Mutations in an antibody Fv against a Bacteroidota HMA domain

The starting design is an antibody Fv modelled with loops from both chains resting on its target, an HMA domain-containing protein from Bacteroidota. All structures and binding effects here are computed, not measured.

Target sequence: MKTSKFKTNAKCGGCVARIGEKLDKMIPGQQWDIDLTTPERILTVTSDEPDDKIVAAVVDAGYKAEKL

Starting design: VH: EVQLVQSGAEVKKPGESLKISCKGSGYTSNRYWIGWVRQMPGKGLEWMGYIAMSNLGTRYSEKFKVQVTISADKSISTAYLQWSSLKASDTAMYYCARGALESGEVWAYAVWGQGTLVTVSS VL: DIVMTQTPLSLSVTPGQPASISCRSSQSVVDPYGYTELHWYLQKPGQSPQLLIYEVSNRASGVPDRFSGSGSGTDFTLKISRVEAEDVGVYYCMQLLEVPHTFGQGTKVEIK

Computed backbone of the complex, before any changes:
Amino acid sequence: MKTSKFKTNAKCGGCVARIGEKLDKMIPGQQWDIDLTTPERILTVTSDEPDDKIVAAVVDAGYKAEKL
Amino acid sequence: EVQLVQSGAEVKKPGESLKISCKGSGYTSNRYWIGWVRQMPGKGLEWMGYIAMSNLGTRYSEKFKVQVTISADKSISTAYLQWSSLKASDTAMYYCARGALESGEVWAYAVWGQGTLVTVSS
Amino acid sequence: DIVMTQTPLSLSVTPGQPASISCRSSQSVVDPYGYTELHWYLQKPGQSPQLLIYEVSNRASGVPDRFSGSGSGTDFTLKISRVEAEDVGVYYCMQLLEVPHTFGQGTKVEIK
């Protein structure tokens, strides 16, 4: 397992829920969090998934993610 | 069933400290936020700030940012609103409210506590 | 800050008649991906606020279908098709797109 961080354009609580819907399908039982209190709206993911798949899930929800 | 139970009414004097609580129950995840809302006597609702229970990150209305501290204890699903030095103008009803950050749930403030009346008088 | 402006601030309604409340935001409450963060609350006398409508038009659990919401962008409406005695209270619109989250001033609904 590794921890990866991504800058996102999530803005609101609804954004977190929508992104979470996609991430939960891909990483059952894995830990992720979006911190809306940072200017970068940081997504933190602890999993075995490649960064590209995580970014794709965020994009599938309609948002953007950029690996930090 | 998700419920929020707030601590009881408080009668305080100016300059005293106070910490009121909002305890949640009936929830299966820590991915939610607790907002605090002030209602001054005979007035409307004012959003004060929130705490995200998953990471304890806080955001504040600028009006309240230096007046109160929002915190939480994740282990007991409890959020707090705290003053270091109360003023008479802090006399109000204070509500906590919860929004889920999970898919399939309502993320808007859907569950509200019963309110905590804070009276600050000489 | 996004300012939410409600009109009217007070309504006196005959039981069984419709009521309509307007809420206007000072800027768009729609996120870049088309989701609208506009919600309605009812505070009955002596009670905590309760969620009535979320995301413009979705009724919260247990809310009767005589309540409906509509609108887009900056202009939103809550309608009660037939006002009942239990509908008295103060109605608030609220945006959750940007911090600070902001309420409208409230619209008091009374039975005459």

Numbering is sequential along each chain. Binder residues are marked VH or VL, and unmarked residues are the target's. VL D31, VL E37 and VL E55 form salt bridges with R18, VL E98 pairs with K11, and VL Y33 lies against N9, G62 and Y63. The third VH loop covers the helix around G13, the second reaches D33 and T37, and VH R31 meets D24 and W32. Each mutant is built on and compared with the working design, the best one so far.

1. Q: Does the VL D31L mutant hold the target more tightly? A: Seemingly not; its predicted grip loosens greatly. The aspartate pairs with R18 and hydrogen-bonds to Y63. Leucine is similar in size but can do neither, which may explain the drop, although the mutant cannot be placed reliably on the target.

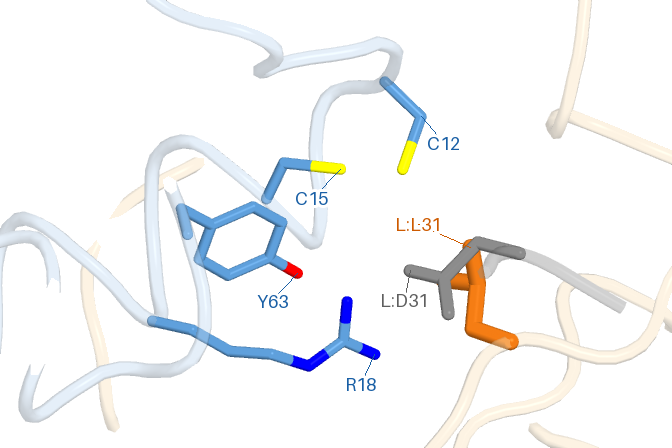
VL D31L laid onto the earlier pose near C12, C15, R18 and Y63, with the old side chain gray, the new one orange and target residues blue. In every panel, a dashed line is a polar contact in that particular model; the description keeps to bonds found in a majority of the models.

2. Q: If we introduce VL E37M, should the binder improve? A: No, expect a decline. The glutamate touches C12 and forms a salt bridge with R18. The mutant's pose is uncertain, but neutral methionine probably suits this spot beside a positive charge less well.

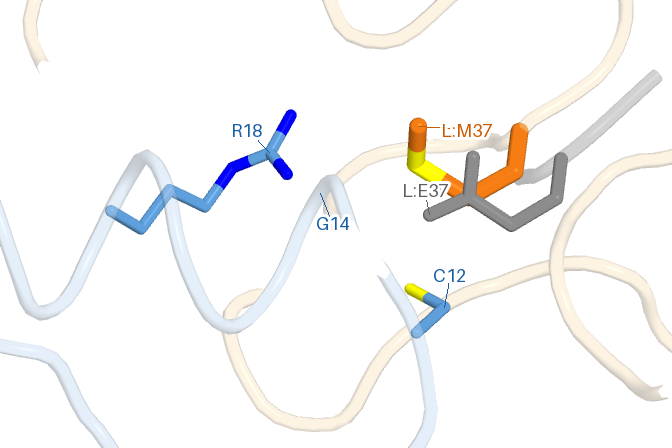
VL E37M with target C12, G14 and R18.

3. Q: Should VH R31V leave binding intact, or change it? A: Change it, much for the worse, by prediction. The arginine pairs with D24, rests on W32 and hydrogen-bonds to its backbone. No dependable pose emerges for valine, whose short, nonpolar side chain presumably cannot replace those contacts.

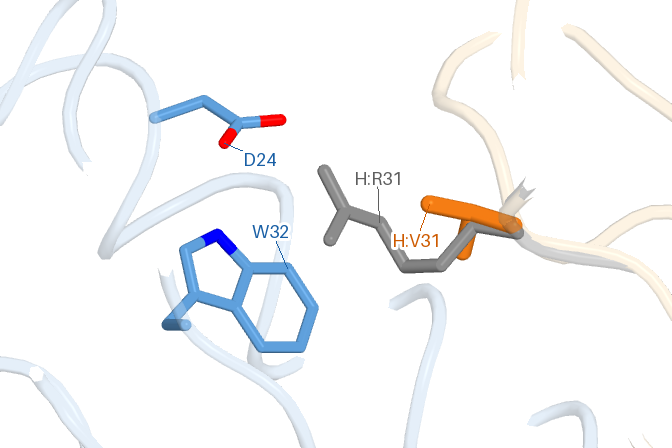
VH R31V laid onto the earlier pose, with target D24 and W32.

4. Q: What does VL Y33A do to affinity? A: Predicted affinity increases greatly. Alanine gives up the tyrosine's hydrogen bond and packing with N9 but still touches G62 and Y63, while VL D31 and VL P32 gain packing against Y63. Removing the ring may let the whole loop settle closer. This mutant becomes the working design.

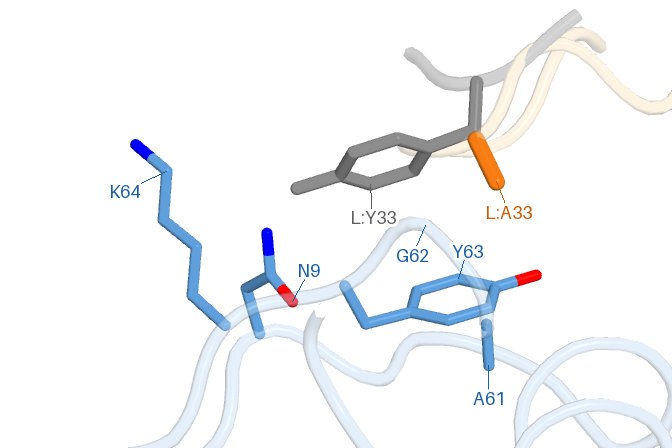
VL Y33A with target N9, G62, Y63 and their neighbours.

5. Q: How does VH S29Y compare with the working design? A: It matches it closely in predicted affinity. The serine hydrogen-bonds to Q30, whereas tyrosine finds no lasting partner, and the salt bridge from VH R31 to D24 also goes. Neither contact appears essential. The mutation is not kept.

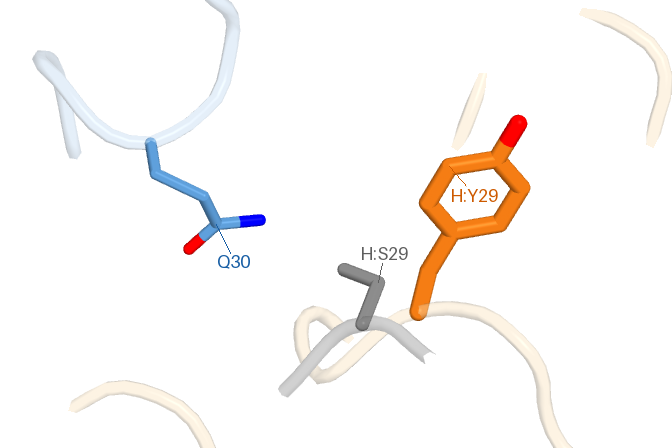
VH S29Y with target Q30.

6. Q: If VH R31Y/VL L96D is made, does binding suffer? A: No, it is predicted to hold steady. Tyrosine loses the arginine's salt bridge to D24, but still lies against Q30 and W32 and hydrogen-bonds to both backbones, a possible compensation. VL position 96 only grazes C12 as either leucine or aspartate. The pair is set aside.

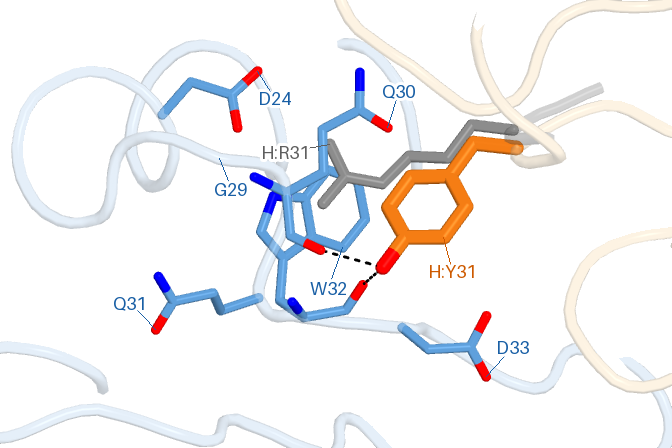
VH R31Y with target D24, Q30, W32 and their neighbours.

7. Q: Does VL D31M/E37T hold the target more tightly? A: Seemingly not; its modelled grip is far looser, and its pose is unresolved. The two acids form salt bridges with R18 and between them touch C12, C15 and Y63. Neither replacement is charged, so the decline fits those seen when each acid is replaced alone.

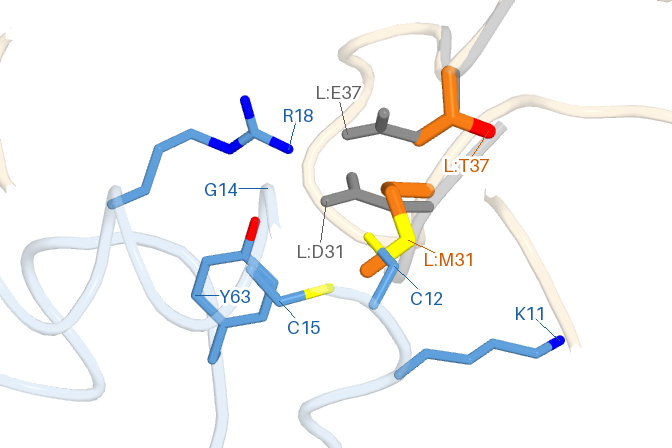
VL D31M/E37T laid onto the earlier pose, with target residues including C12, C15, R18 and Y63.

8. Q: If we introduce VH S29L, should the binder improve? A: No, expect no meaningful change. Like tyrosine here, leucine loses the hydrogen bond to Q30 and makes no stable contact, and VH R31 again parts from D24. This position seems to contribute little, and the serine stays.

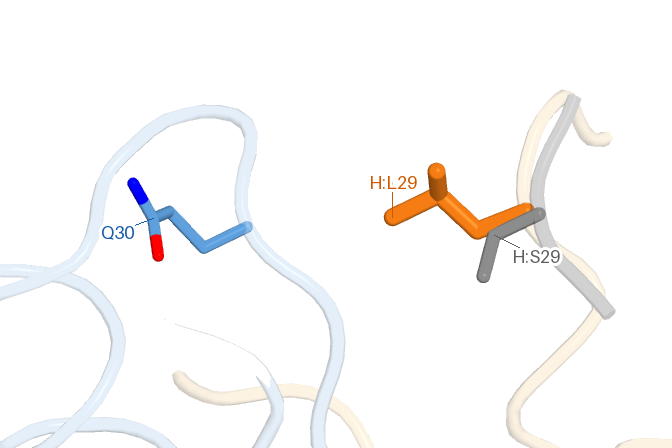
VH S29L with target Q30.

9. Q: Should VL E55Y leave binding intact, or change it? A: Leave it intact, by prediction. The salt bridge to R18 becomes a hydrogen bond from tyrosine, suggesting that a neutral polar partner suffices here. The working design keeps its glutamate.

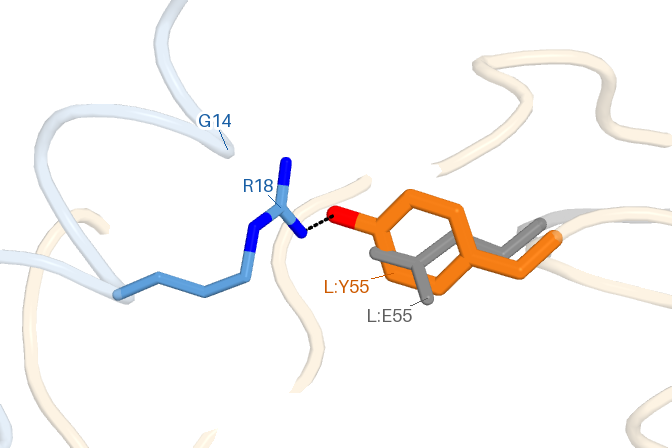
VL E55Y with target G14 and R18.

10. Q: What does VH R59K/W107N do to affinity? A: Computed affinity increases. Lysine keeps the contact with T37 but loses the arginine's hydrogen bond to the L36 backbone. Asparagine sits against G13 and G14, as the tryptophan does, with less bulk. Elsewhere VH Y50 gains contact with T37, and VL E37 loses its salt bridge to R18. Smaller side chains may fit more easily, but neither mutation can be credited alone. Both are carried forward.

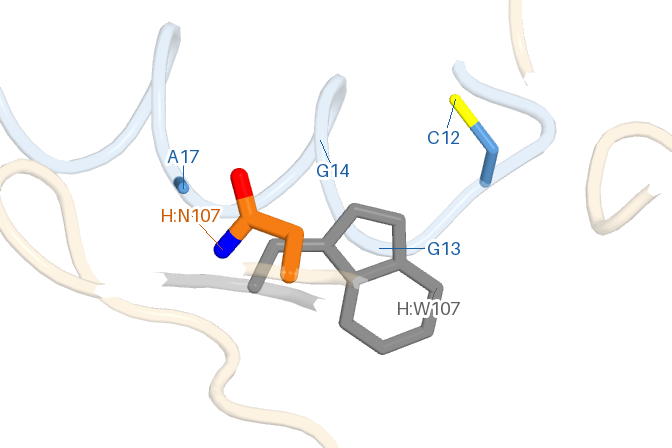
VH W107N with target C12, G13, G14 and A17.

11. Q: How does VH S103P/VL E37Y compare with the working design? A: It falls far short in predicted affinity. Proline retains the serine's contact with E21. Tyrosine still touches C12 and adds contact with G14 and a hydrogen bond to R18, but VL D31 loses its salt bridge to R18 and VL E98 its packing against K11. The ring may crowd the site, or proline may distort its loop; this mutant cannot separate the two.

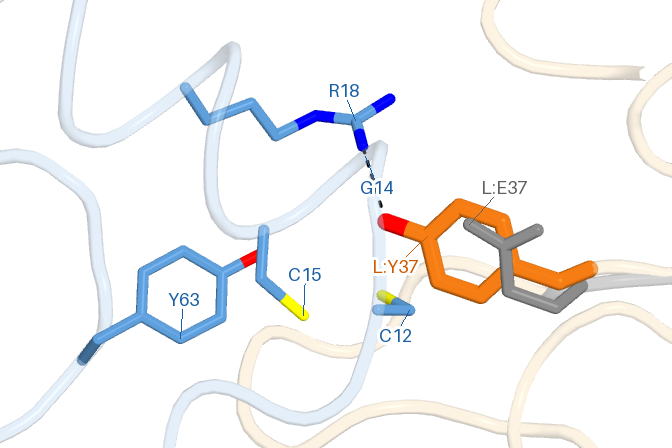
VL E37Y with target C12, G14, C15, R18 and Y63.

12. Q: If VL Y35K/E37D is made, does binding suffer? A: No, it is expected to hold steady. Lysine takes over the tyrosine's packing against R18, while the shorter aspartate keeps the negative charge but only brushes C12. VH R31 loses a hydrogen bond to the G29 backbone. The pair seems tolerated but is not adopted.

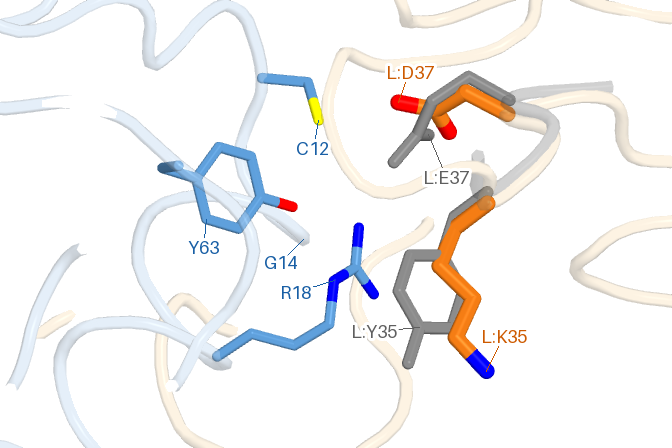
VL Y35K/E37D with target C12, G14, R18 and Y63.

13. Q: Does VH R31Y on its own tighten the hold on the target? A: Seemingly not; the predicted grip loosens sharply, with no trustworthy pose. Here the arginine pairs with D24 and meets G29 and W32 through both packing and backbone hydrogen bonds. Mutant 6 tolerates this tyrosine, but includes VL L96D and lacks VH R59K/W107N. Context apparently matters, though the contacts do not show how.

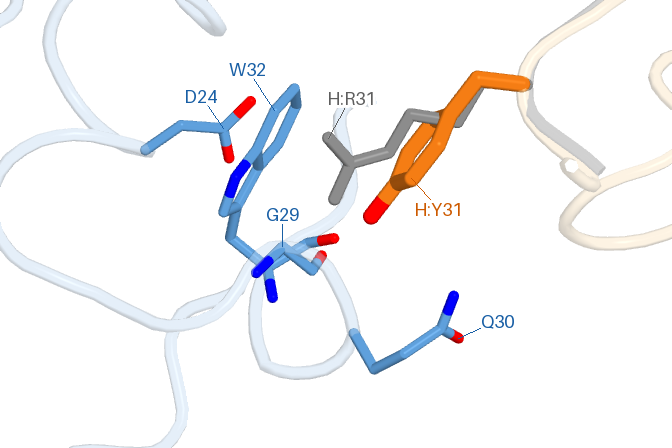
VH R31Y laid onto the earlier pose, with target D24, G29, Q30 and W32.

14. Q: If we introduce VH G99M, should the binder improve? A: Yes, improvement is expected. The glycine has no persistent target contact, and methionine only just reaches G13. However, VL E37 regains its salt bridge to R18, while VH N107 loses contact with G13. The benefit may be indirect, with methionine supporting the surrounding loops. It joins the working design.

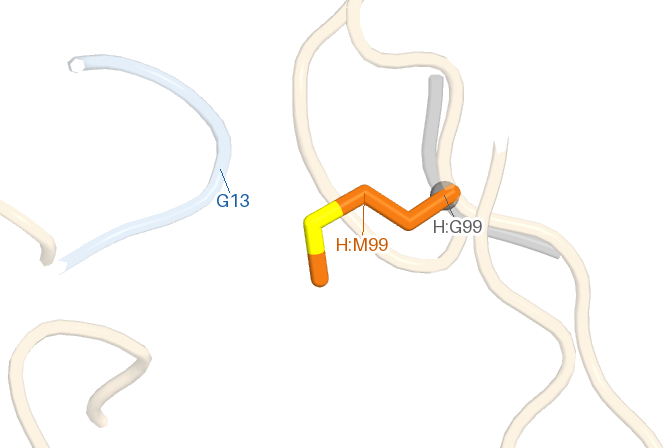
VH G99M with target G13.

15. Q: Should VH N55G/VL L96M leave binding intact, or change it? A: Change it for the worse, as modelled. The asparagine hydrogen-bonds to D33 and rests on D35, whereas glycine scarcely reaches D33. Hydrogen bonds from VH S54 to D33 and from VH R31 to the W32 backbone also go, although VH M99 settles against G13. VL position 96 skims C12 before and after. A weaker hold on the target's strand is a plausible cause, but neither mutation is tested alone.

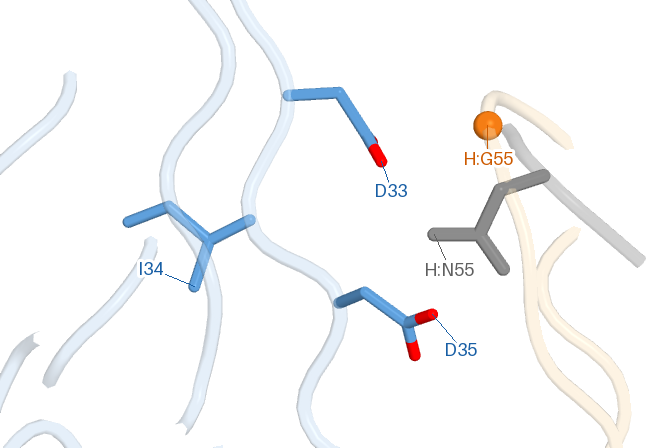
VH N55G with target D33, I34 and D35.

16. Q: What does VH S54K do to affinity? A: No discernible effect is predicted. Lysine trades the serine's hydrogen bond to D33 for packing against it and hydrogen bonds to the backbones of G29 and W32. The exchange seems even, and the serine stays.

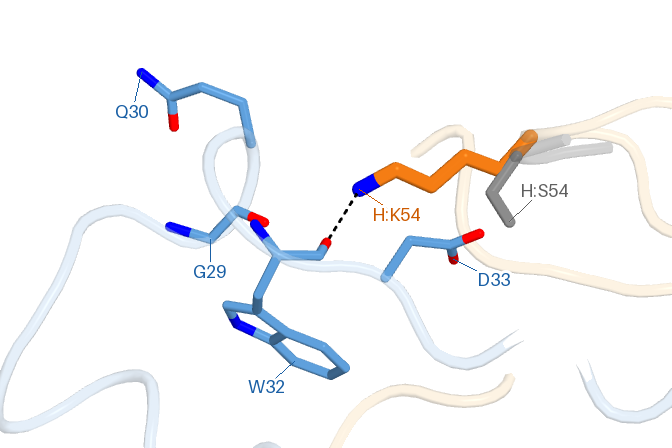
VH S54K with target G29, Q30, W32 and D33.

The best design overall is mutant 14, which carries VL Y33A and VH R59K/G99M/W107N. It is predicted to bind far better than the start, with a confidently modelled interface.

Final design: VH: EVQLVQSGAEVKKPGESLKISCKGSGYTSNRYWIGWVRQMPGKGLEWMGYIAMSNLGTKYSEKFKVQVTISADKSISTAYLQWSSLKASDTAMYYCARMALESGEVNAYAVWGQGTLVTVSS VL: DIVMTQTPLSLSVTPGQPASISCRSSQSVVDPAGYTELHWYLQKPGQSPQLLIYEVSNRASGVPDRFSGSGSGTDFTLKISRVEAEDVGVYYCMQLLEVPHTFGQGTKVEIK

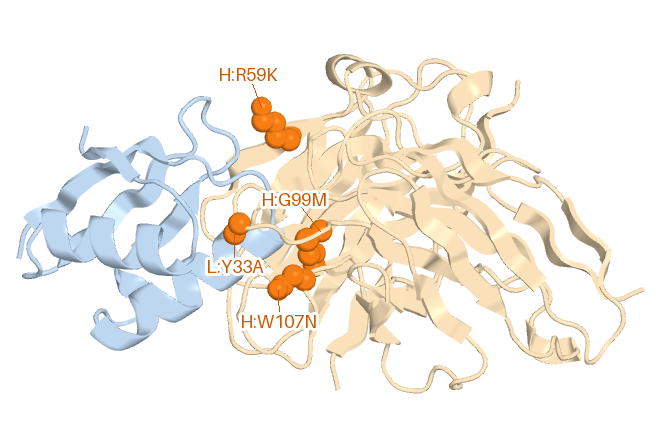
The whole final complex, with the target pale blue, the binder pale orange and side chains that differ from the start as orange spheres.

Against this target, the predictions favor acids facing R18: aspartate at VL 31, which also hydrogen-bonds to Y63, and glutamate at VL 37, where aspartate is tolerated alongside VL Y35K. They favor a small residue at VL 33 against G62 and Y63. Arginine is the safest choice at VH 31, apparently more for its contacts around W32 than for its salt bridge to D24, which the final design lacks. They also prefer methionine at VH 99, the pair VH K59 and VH N107, and probably a hydrogen-bonding side chain at VH 55 beside D33. VH 29, VH 54 and VL 55 accept the substitutions tried, without gain. The changes to avoid are nonpolar replacements at VL 31, VL 37 and VH 31, and a bulky tyrosine at VL 33.